The starting design is a nanobody modelled against a Streptomyces oxidoreductase of the SgcJ/EcaC family, possibly a single domain of that protein. Its CDR1 and CDR2 loops rest on a helix and the adjoining loop, while CDR3 reaches across to the target's strands.

Target sequence: MIRMTTETADVNSIKQVVATVERTQRTRDAEGFLALFHPDAVWTTAHGKVLIGFDAIAEFTRAVLPTASWDGEVTYEAVHTQFLRPDVAAVKVRQIYHSAEGDTEGAPLYVMTRQDDGRWLLHACQNTEVQVG

Starting nanobody: QVQLQESGGGLVQAGGSLRLSCAASGSISSASIMGWYRQAPGKQRELVAAINNVGYTIYANSVKGRFTISRDNAANTVYLQMNSLKPEDTAVYYCNVEDIKNPIIEEDYWGQGTQVTVSS

Predicted structure:
């Protein structure tokens, strides 16, 4: 059942990438997180820092993630997946940072592409802070 | 709220040196990046150098080997030692702090800028 199960397998693969984002952020695993990115990926942080290409994303991630000492926990959920093409998905993600001071919410958009080997990679990431109030 | 105060700019002859300083007021988290950007007339603002709070550094290719960024975490101050200055280094230099408070919230602060002019 190739076509019908392929779409279900793609959705499951996309959810696994989002779960891997969560796990690597929680464990401060910079290289595991970076392995999820397409070489030509772009990333914009929630407040507008623009990172073009894997090298820029890697420099930023290596500067931040391994040394972060945040005391809360972050969760990521793929809340809506829209296939723009069979191998291109726009994924709305809900991020929650849970801390003793309360929760912070993000609503990033991930554009993901399926590679020839069937892996889905992050191709564009736009972080967005959800404003309180 | 973080406020940034740059100092150390000025006029210098080619081949000379300047040291820029930027002091940040207020609290900055342990996952912060401090840096320097510059903007020459008619050009886009560009990264010069950045440093995180454990000493990891990034330099623009055009300044590698000539400029050194450093940081005093106790003073919340970042420095840029600029050696072997060229007329091409003429620009307004801006201090920048990216305060990464948690995985979702990044706050970006900018100084007002300090002029560096390198004469031939």

Numbering runs sequentially along each chain, not by an antibody scheme. Every structure and effect described here is computed, not measured. Each design mutates the incumbent, the best nanobody so far, and is compared with it.

## Design 1: positions 58 and 103

The mutations are p.Ile58Val in CDR2 and p.Pro103Val in CDR3. Ile58 lies against target Glu59, and Pro103 against target Trp70, Val74 and Tyr97. One would expect this design to bind more weakly than the incumbent. No reliable pose emerges, and either mutation could be responsible.

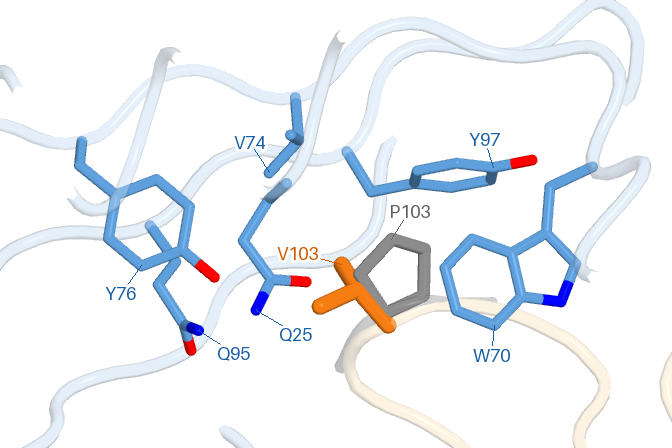
Close-up of p.Pro103Val near target Trp70, Val74 and Tyr97, with the old side chain gray, the new one orange and target residues blue. Here and below, any dashes link polar atoms that lie close in one sampled model; the text counts only contacts that most of the models share.

## Design 2: positions 56 and 108

Here p.Tyr56Met accompanies p.Asp108Glu. Tyr56 in CDR2 rests on target Ala63, while Asp108 in CDR3 has no lasting contact. This pair is predicted to strengthen binding, and the design becomes the incumbent. Met56 only grazes target Arg62, and Glu108 still has no steady partner. Binder Asn53 gains a hydrogen bond to target Thr67, so the benefit may be indirect and cannot be assigned to either mutation.

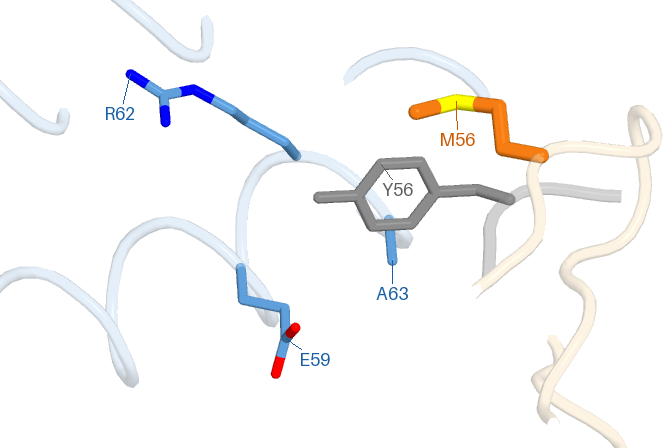
The p.Tyr56Met mutation beside target Glu59, Arg62 and Ala63.

## Design 3: position 100

The mutation p.Ile100Leu alters a CDR3 residue that contacts target Phe60, Val64 and Trp70 and hydrogen-bonds to Trp70 through its backbone. Once it is made, the modelled interaction is undermined, and the pose becomes uncertain. Leucine matches isoleucine in size but branches farther from the backbone, suggesting that shape matters here.

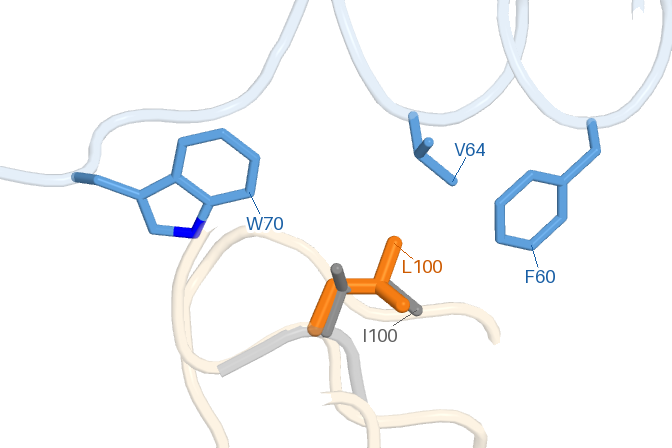
The p.Ile100Leu mutation with target Phe60, Val64 and Trp70.

## Design 4: position 52

In CDR2, p.Asn52Gln lengthens a residue that hydrogen-bonds to the backbone of target Ala63. One would expect a looser hold than the incumbent's. The complex cannot be modelled with confidence, but an extra methylene may carry the amide past its partner.

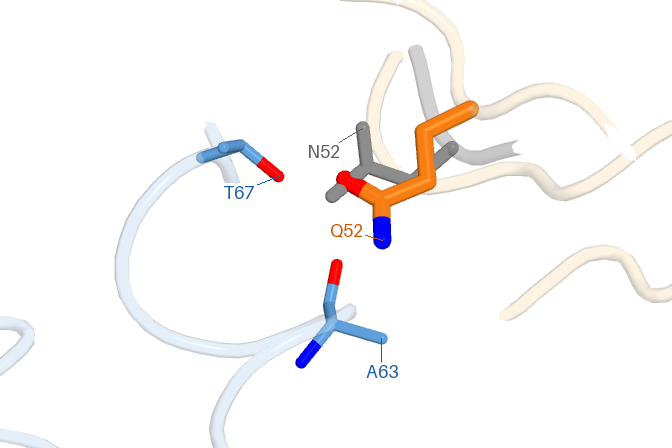
The p.Asn52Gln mutation near target Ala63 and Thr67.

## Design 5: positions 54 and 100

This design combines p.Val54His with p.Ile100Leu. Val54 in CDR2 touches target Thr67, and Ile100 sits against target Phe60, Val64 and Trp70. Together, the mutations are predicted to weaken binding greatly, leaving no dependable pose. The drop exceeds that for leucine alone, hinting that the larger, more polar histidine adds a cost.

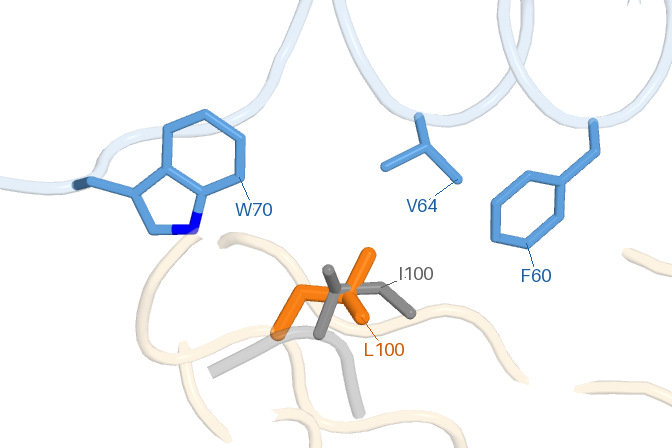
The p.Ile100Leu mutation facing target Phe60, Val64 and Trp70.

## Design 6: position 103

Now p.Pro103Val appears alone, replacing the ring that nestles among target Trp70, Val74 and Tyr97. With it, the computed interaction is severely undermined and the placement unresolved. Valine is also hydrophobic, so proline probably contributes something more: a compact ring that fits against aromatics and restrains the loop.

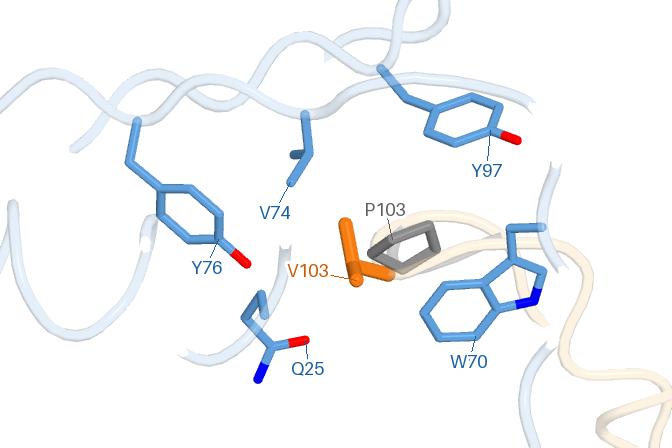
The p.Pro103Val mutation among target Trp70, Val74, Tyr76 and Tyr97.

## Design 7: position 33

In CDR1, p.Ile33Val shortens a side chain that meets target Ala63 and Val64. One would expect this design to bind less tightly than the incumbent. Val33 retains only Ala63, and binder Ile104 loses contact with target Gly106. Valine seems too short to cover this hydrophobic face of the helix.

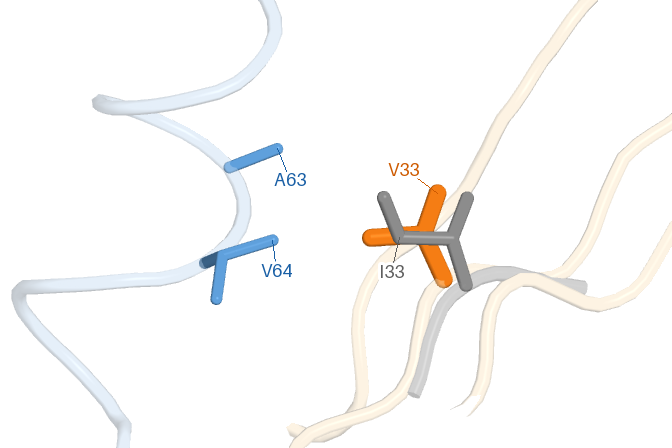
The p.Ile33Val mutation opposite target Ala63 and Val64.

## Design 8: position 104

The mutation p.Ile104Gln replaces a CDR3 residue lying across target Gln95, Ile96, Tyr97, Thr104, Glu105 and Gly106. This substitution is predicted to weaken binding sharply, and no trustworthy pose remains. Burying a polar amide between these strands probably costs more in lost hydration than it repays.

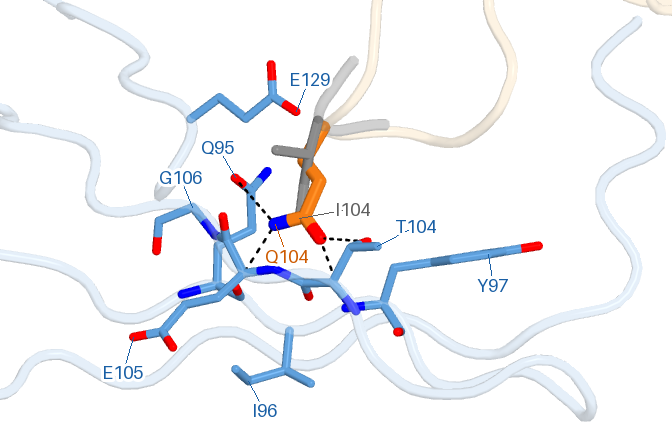
The p.Ile104Gln mutation beside target Gln95 to Tyr97 and Thr104 to Gly106.

## Design 9: positions 52 and 98

Here p.Asn52Asp joins p.Glu98Gln. Asn52 hydrogen-bonds to the backbone of target Ala63, and Glu98 in CDR3 forms a salt bridge with target Lys49. Once both are made, the predicted interaction is badly undermined, with no settled pose. Aspartate cannot donate asparagine's hydrogen bond and glutamine cannot form a salt bridge, so either loss might matter.

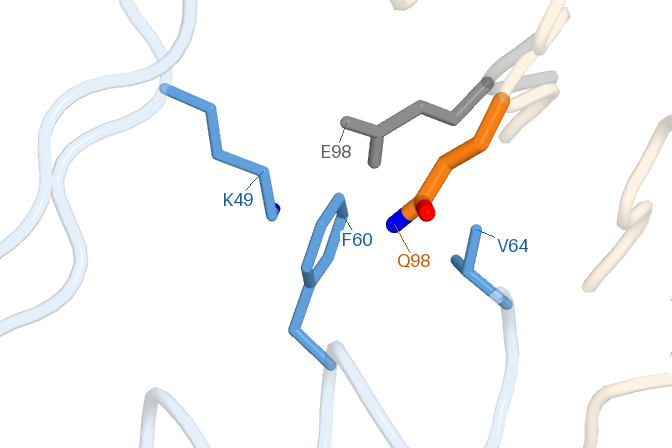
The p.Glu98Gln mutation near target Lys49, Phe60 and Val64.

## Design 10: position 100

The mutation p.Ile100Val trims the side chain facing target Phe60, Val64 and Trp70. One would expect tighter binding, and this design becomes the incumbent. Val100 gives up Phe60 but keeps the other contacts, including its backbone hydrogen bond to Trp70. Binder Ser30 gains a hydrogen bond to the backbone of target Ser69. Unlike leucine, valine preserves isoleucine's branching next to the backbone, and its smaller size may let the loops settle better.

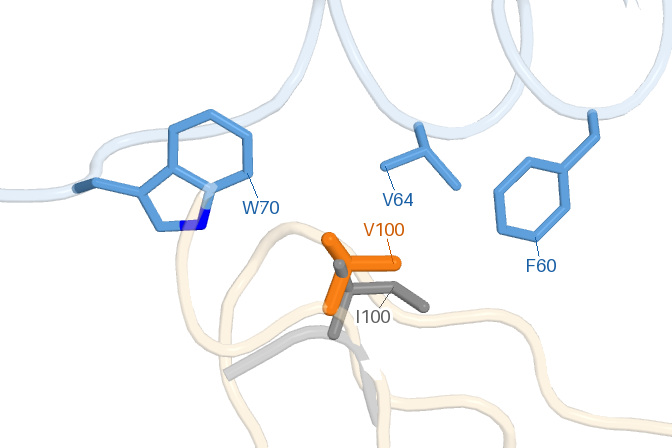
The p.Ile100Val mutation with target Phe60, Val64 and Trp70.

## Design 11: positions 33 and 103

This design pairs p.Ile33Val with p.Pro103Thr. In the incumbent, Ile33 touches target Phe60, Ala63 and Val64, and Pro103 touches target Trp70, Val74 and Tyr97. These mutations are predicted to weaken binding substantially, and the pose is unreliable. Both positions have already resisted single changes, so both may contribute.

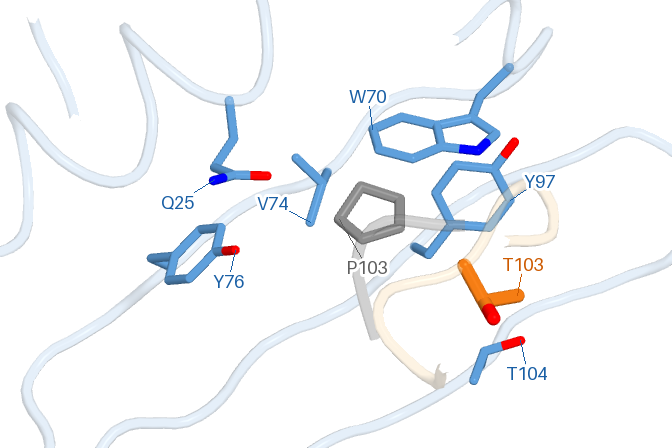
The p.Pro103Thr variant laid onto the incumbent's pose, near target Trp70, Val74 and Tyr97.

## Design 12: positions 102 and 104

Both p.Asn102Arg and p.Ile104Val fall in CDR3. Asn102 leans on target Tyr97, and Ile104 spans the strands around target Gln95 and Thr104. Once they are made, the modelled interaction is greatly undermined. With no credible pose, crowding by arginine cannot be distinguished from lost packing by valine.

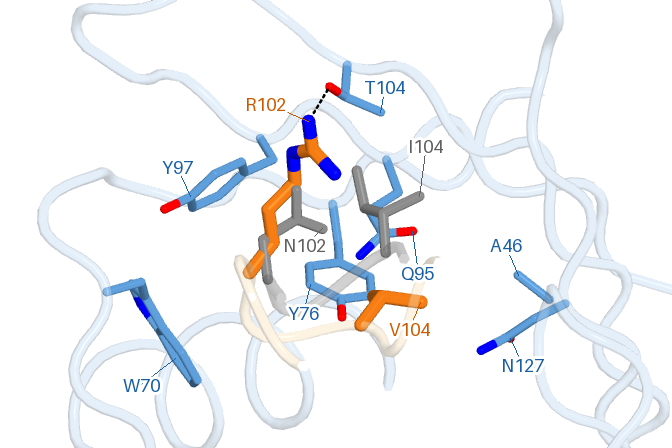
The p.Asn102Arg and p.Ile104Val mutations near target Trp70, Gln95, Tyr97 and Thr104.

## Design 13: positions 31 and 100

The mutations are p.Ala31Ser and p.Val100Leu. Ala31 in CDR1 tucks against target Ala68 and Trp70, while Val100 meets target Val64 and Trp70. One would expect much weaker binding than the incumbent's. Ser31 trades its packing for hydrogen bonds to target Ser69, and binder Ser30 loses its bond to that residue's backbone. Leu100 keeps its backbone bond but stops packing against Trp70. Binder Glu107 picks up target His47, which apparently cannot offset the reduced packing around the tryptophan.

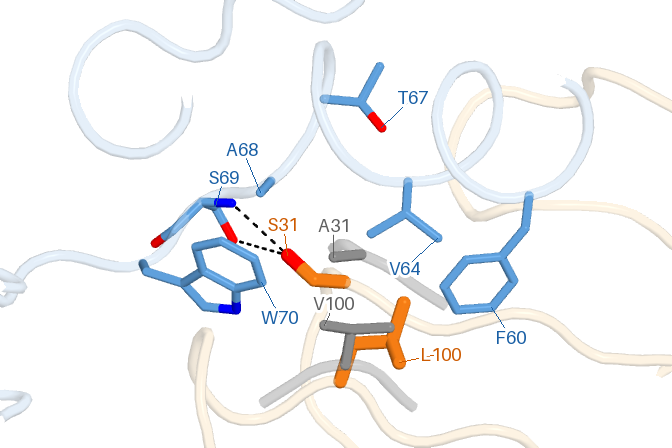
The p.Ala31Ser and p.Val100Leu mutations around target Val64, Ala68, Ser69 and Trp70.

## Design 14: positions 56 and 106

Here p.Met56Tyr comes with p.Glu106Phe. Met56 brushes target Arg62, while Glu106 in CDR3 touches target Thr45 and hydrogen-bonds to the backbone of target Ala46. This combination is predicted to weaken binding. Tyr56 finds no steady partner. Phe106 contacts target His47, Lys49 and Phe60 and bonds to His47 through the backbone, but the Ala46 bond disappears. That loss or the restored tyrosine could explain the decline.

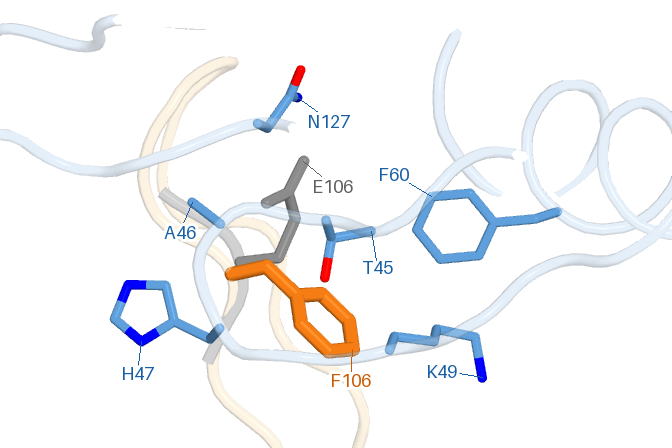
The p.Glu106Phe mutation among target Thr45, Ala46, His47, Lys49 and Phe60.

## Design 15: positions 33 and 98

This design carries p.Ile33Leu and p.Glu98Tyr. Ile33 covers target Phe60, Ala63 and Val64, and Glu98 pairs with target Lys49. Once both are made, the predicted interaction is greatly strengthened, giving a new incumbent. Leu33 keeps the same partners. Tyr98 exchanges the salt bridge for packing against target His47, Lys49 and Phe60 and a hydrogen bond to target Thr45. Binder Glu106 stops packing on Thr45, but both it and binder Glu108 gain hydrogen bonds to His47. A ring with a polar tip plausibly suits this mixed surface, although neither mutation is tested alone.

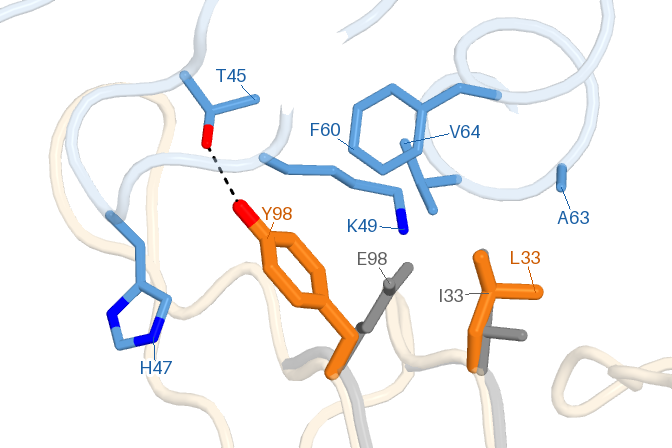
The p.Ile33Leu and p.Glu98Tyr mutations with target Thr45, His47, Lys49, Phe60, Ala63 and Val64.

## Design 16: positions 31 and 98

Now p.Ala31Ser accompanies p.Tyr98Glu. Ala31 adjoins target Ala68 and Trp70, and Tyr98 reaches target Thr45, His47, Lys49 and Phe60. One would expect this design to bind far more weakly. Glu98 regains the Lys49 salt bridge, joined by binder Glu108, but loses Thr45 and His47. Ser31 again bonds to target Ser69, while binder Ser30 loses backbone-mediated bonds to target Thr67 and Ser69. Ser31 may compete with its neighbor, and salt bridges may not replace the ring, but these effects cannot be separated.

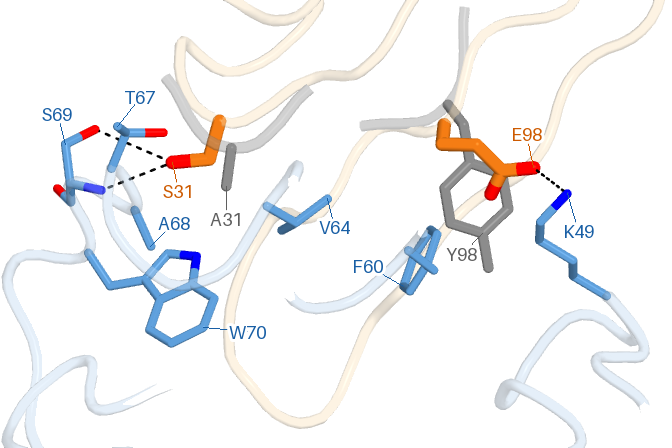
The p.Ala31Ser and p.Tyr98Glu mutations near target Lys49, Phe60, Ser69 and Trp70.

## Design 17: positions 58 and 104

The mutations p.Ile58Gln and p.Ile104Asn replace isoleucines resting, respectively, on target Glu59 and on the target's strands. The pair is predicted to weaken binding markedly. Gln58 scarcely reaches Glu59. Asn104 hydrogen-bonds to target Thr104 but loses target Ile96, Tyr97 and Gly106, and the binder's bonds around target His47 rearrange. Although two residues change, this fits the earlier suggestion that binder position 104 needs hydrophobic bulk.

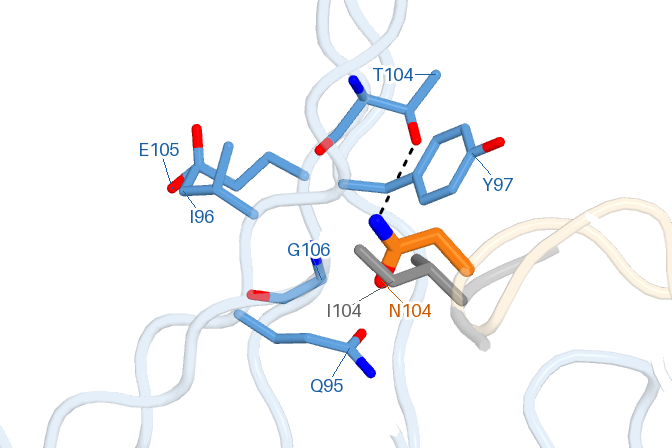
The p.Ile104Asn mutation beside target Gln95, Ile96, Tyr97 and Thr104.

## Design 18: position 106

The mutation p.Glu106Ile removes a carboxylate that hydrogen-bonds to the backbone of target Ala46 and His47. Once it is made, the computed interaction is strongly undermined. Ile106 touches target Phe60 instead, and the pose shifts: binder Leu33 and Asn52 meet target Thr67, while binder Ser30 loses bonds to target Thr67 and Ser69. Glutamate likely anchors CDR3 in a way that isoleucine and phenylalanine side chains cannot.

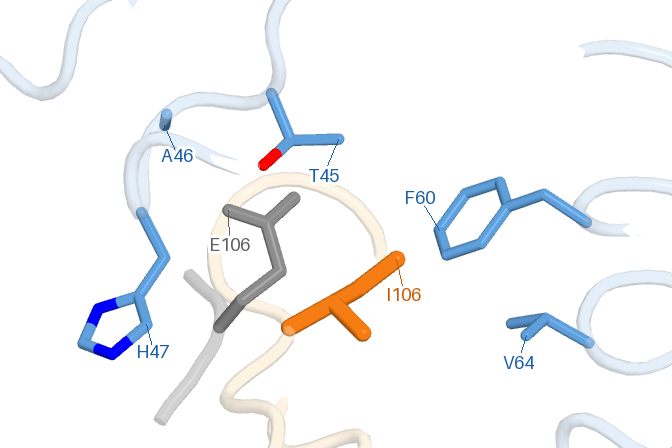
The p.Glu106Ile mutation near target Ala46, His47 and Phe60.

## What the predictions favor

The best overall is design 15, carrying p.Ile33Leu, p.Tyr56Met, p.Glu98Tyr, p.Ile100Val and p.Asp108Glu. It has a confidently modelled interface and is predicted to bind far more tightly than the starting nanobody.

Final nanobody: QVQLQESGGGLVQAGGSLRLSCAASGSISSASLMGWYRQAPGKQRELVAAINNVGMTIYANSVKGRFTISRDNAANTVYLQMNSLKPEDTAVYYCNVYDVKNPIIEEEYWGQGTQVTVSS

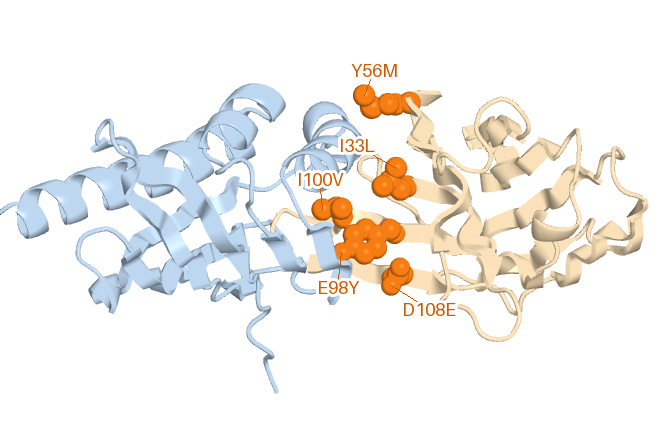
The final complex, with the target pale blue, the binder pale orange and side chains that differ from the start as orange spheres.

The predictions favor closely fitted hydrophobic side chains at the core. Binder Ala31, Val100 and Pro103 surround target Trp70, Ile104 covers the strands, and leucine or isoleucine at binder position 33 spans the helix. Around this core, they favor binder Ser30, Asn52 and Glu106 for hydrogen bonds to the target's backbone. Tyr98, combining a ring and a hydroxyl, appears to suit the patch around target His47, though its gain is shared with Leu33.

They disfavor leucine at binder position 100, valine at 33, glutamine at 52, replacing Pro103, an amide at 104 and a hydrophobic side chain at 106. Serine at 31 is suspect, but appears only alongside other mutations. On this modelled surface, a new hydrogen bond or salt bridge is no assurance of improvement when it comes at the expense of packing.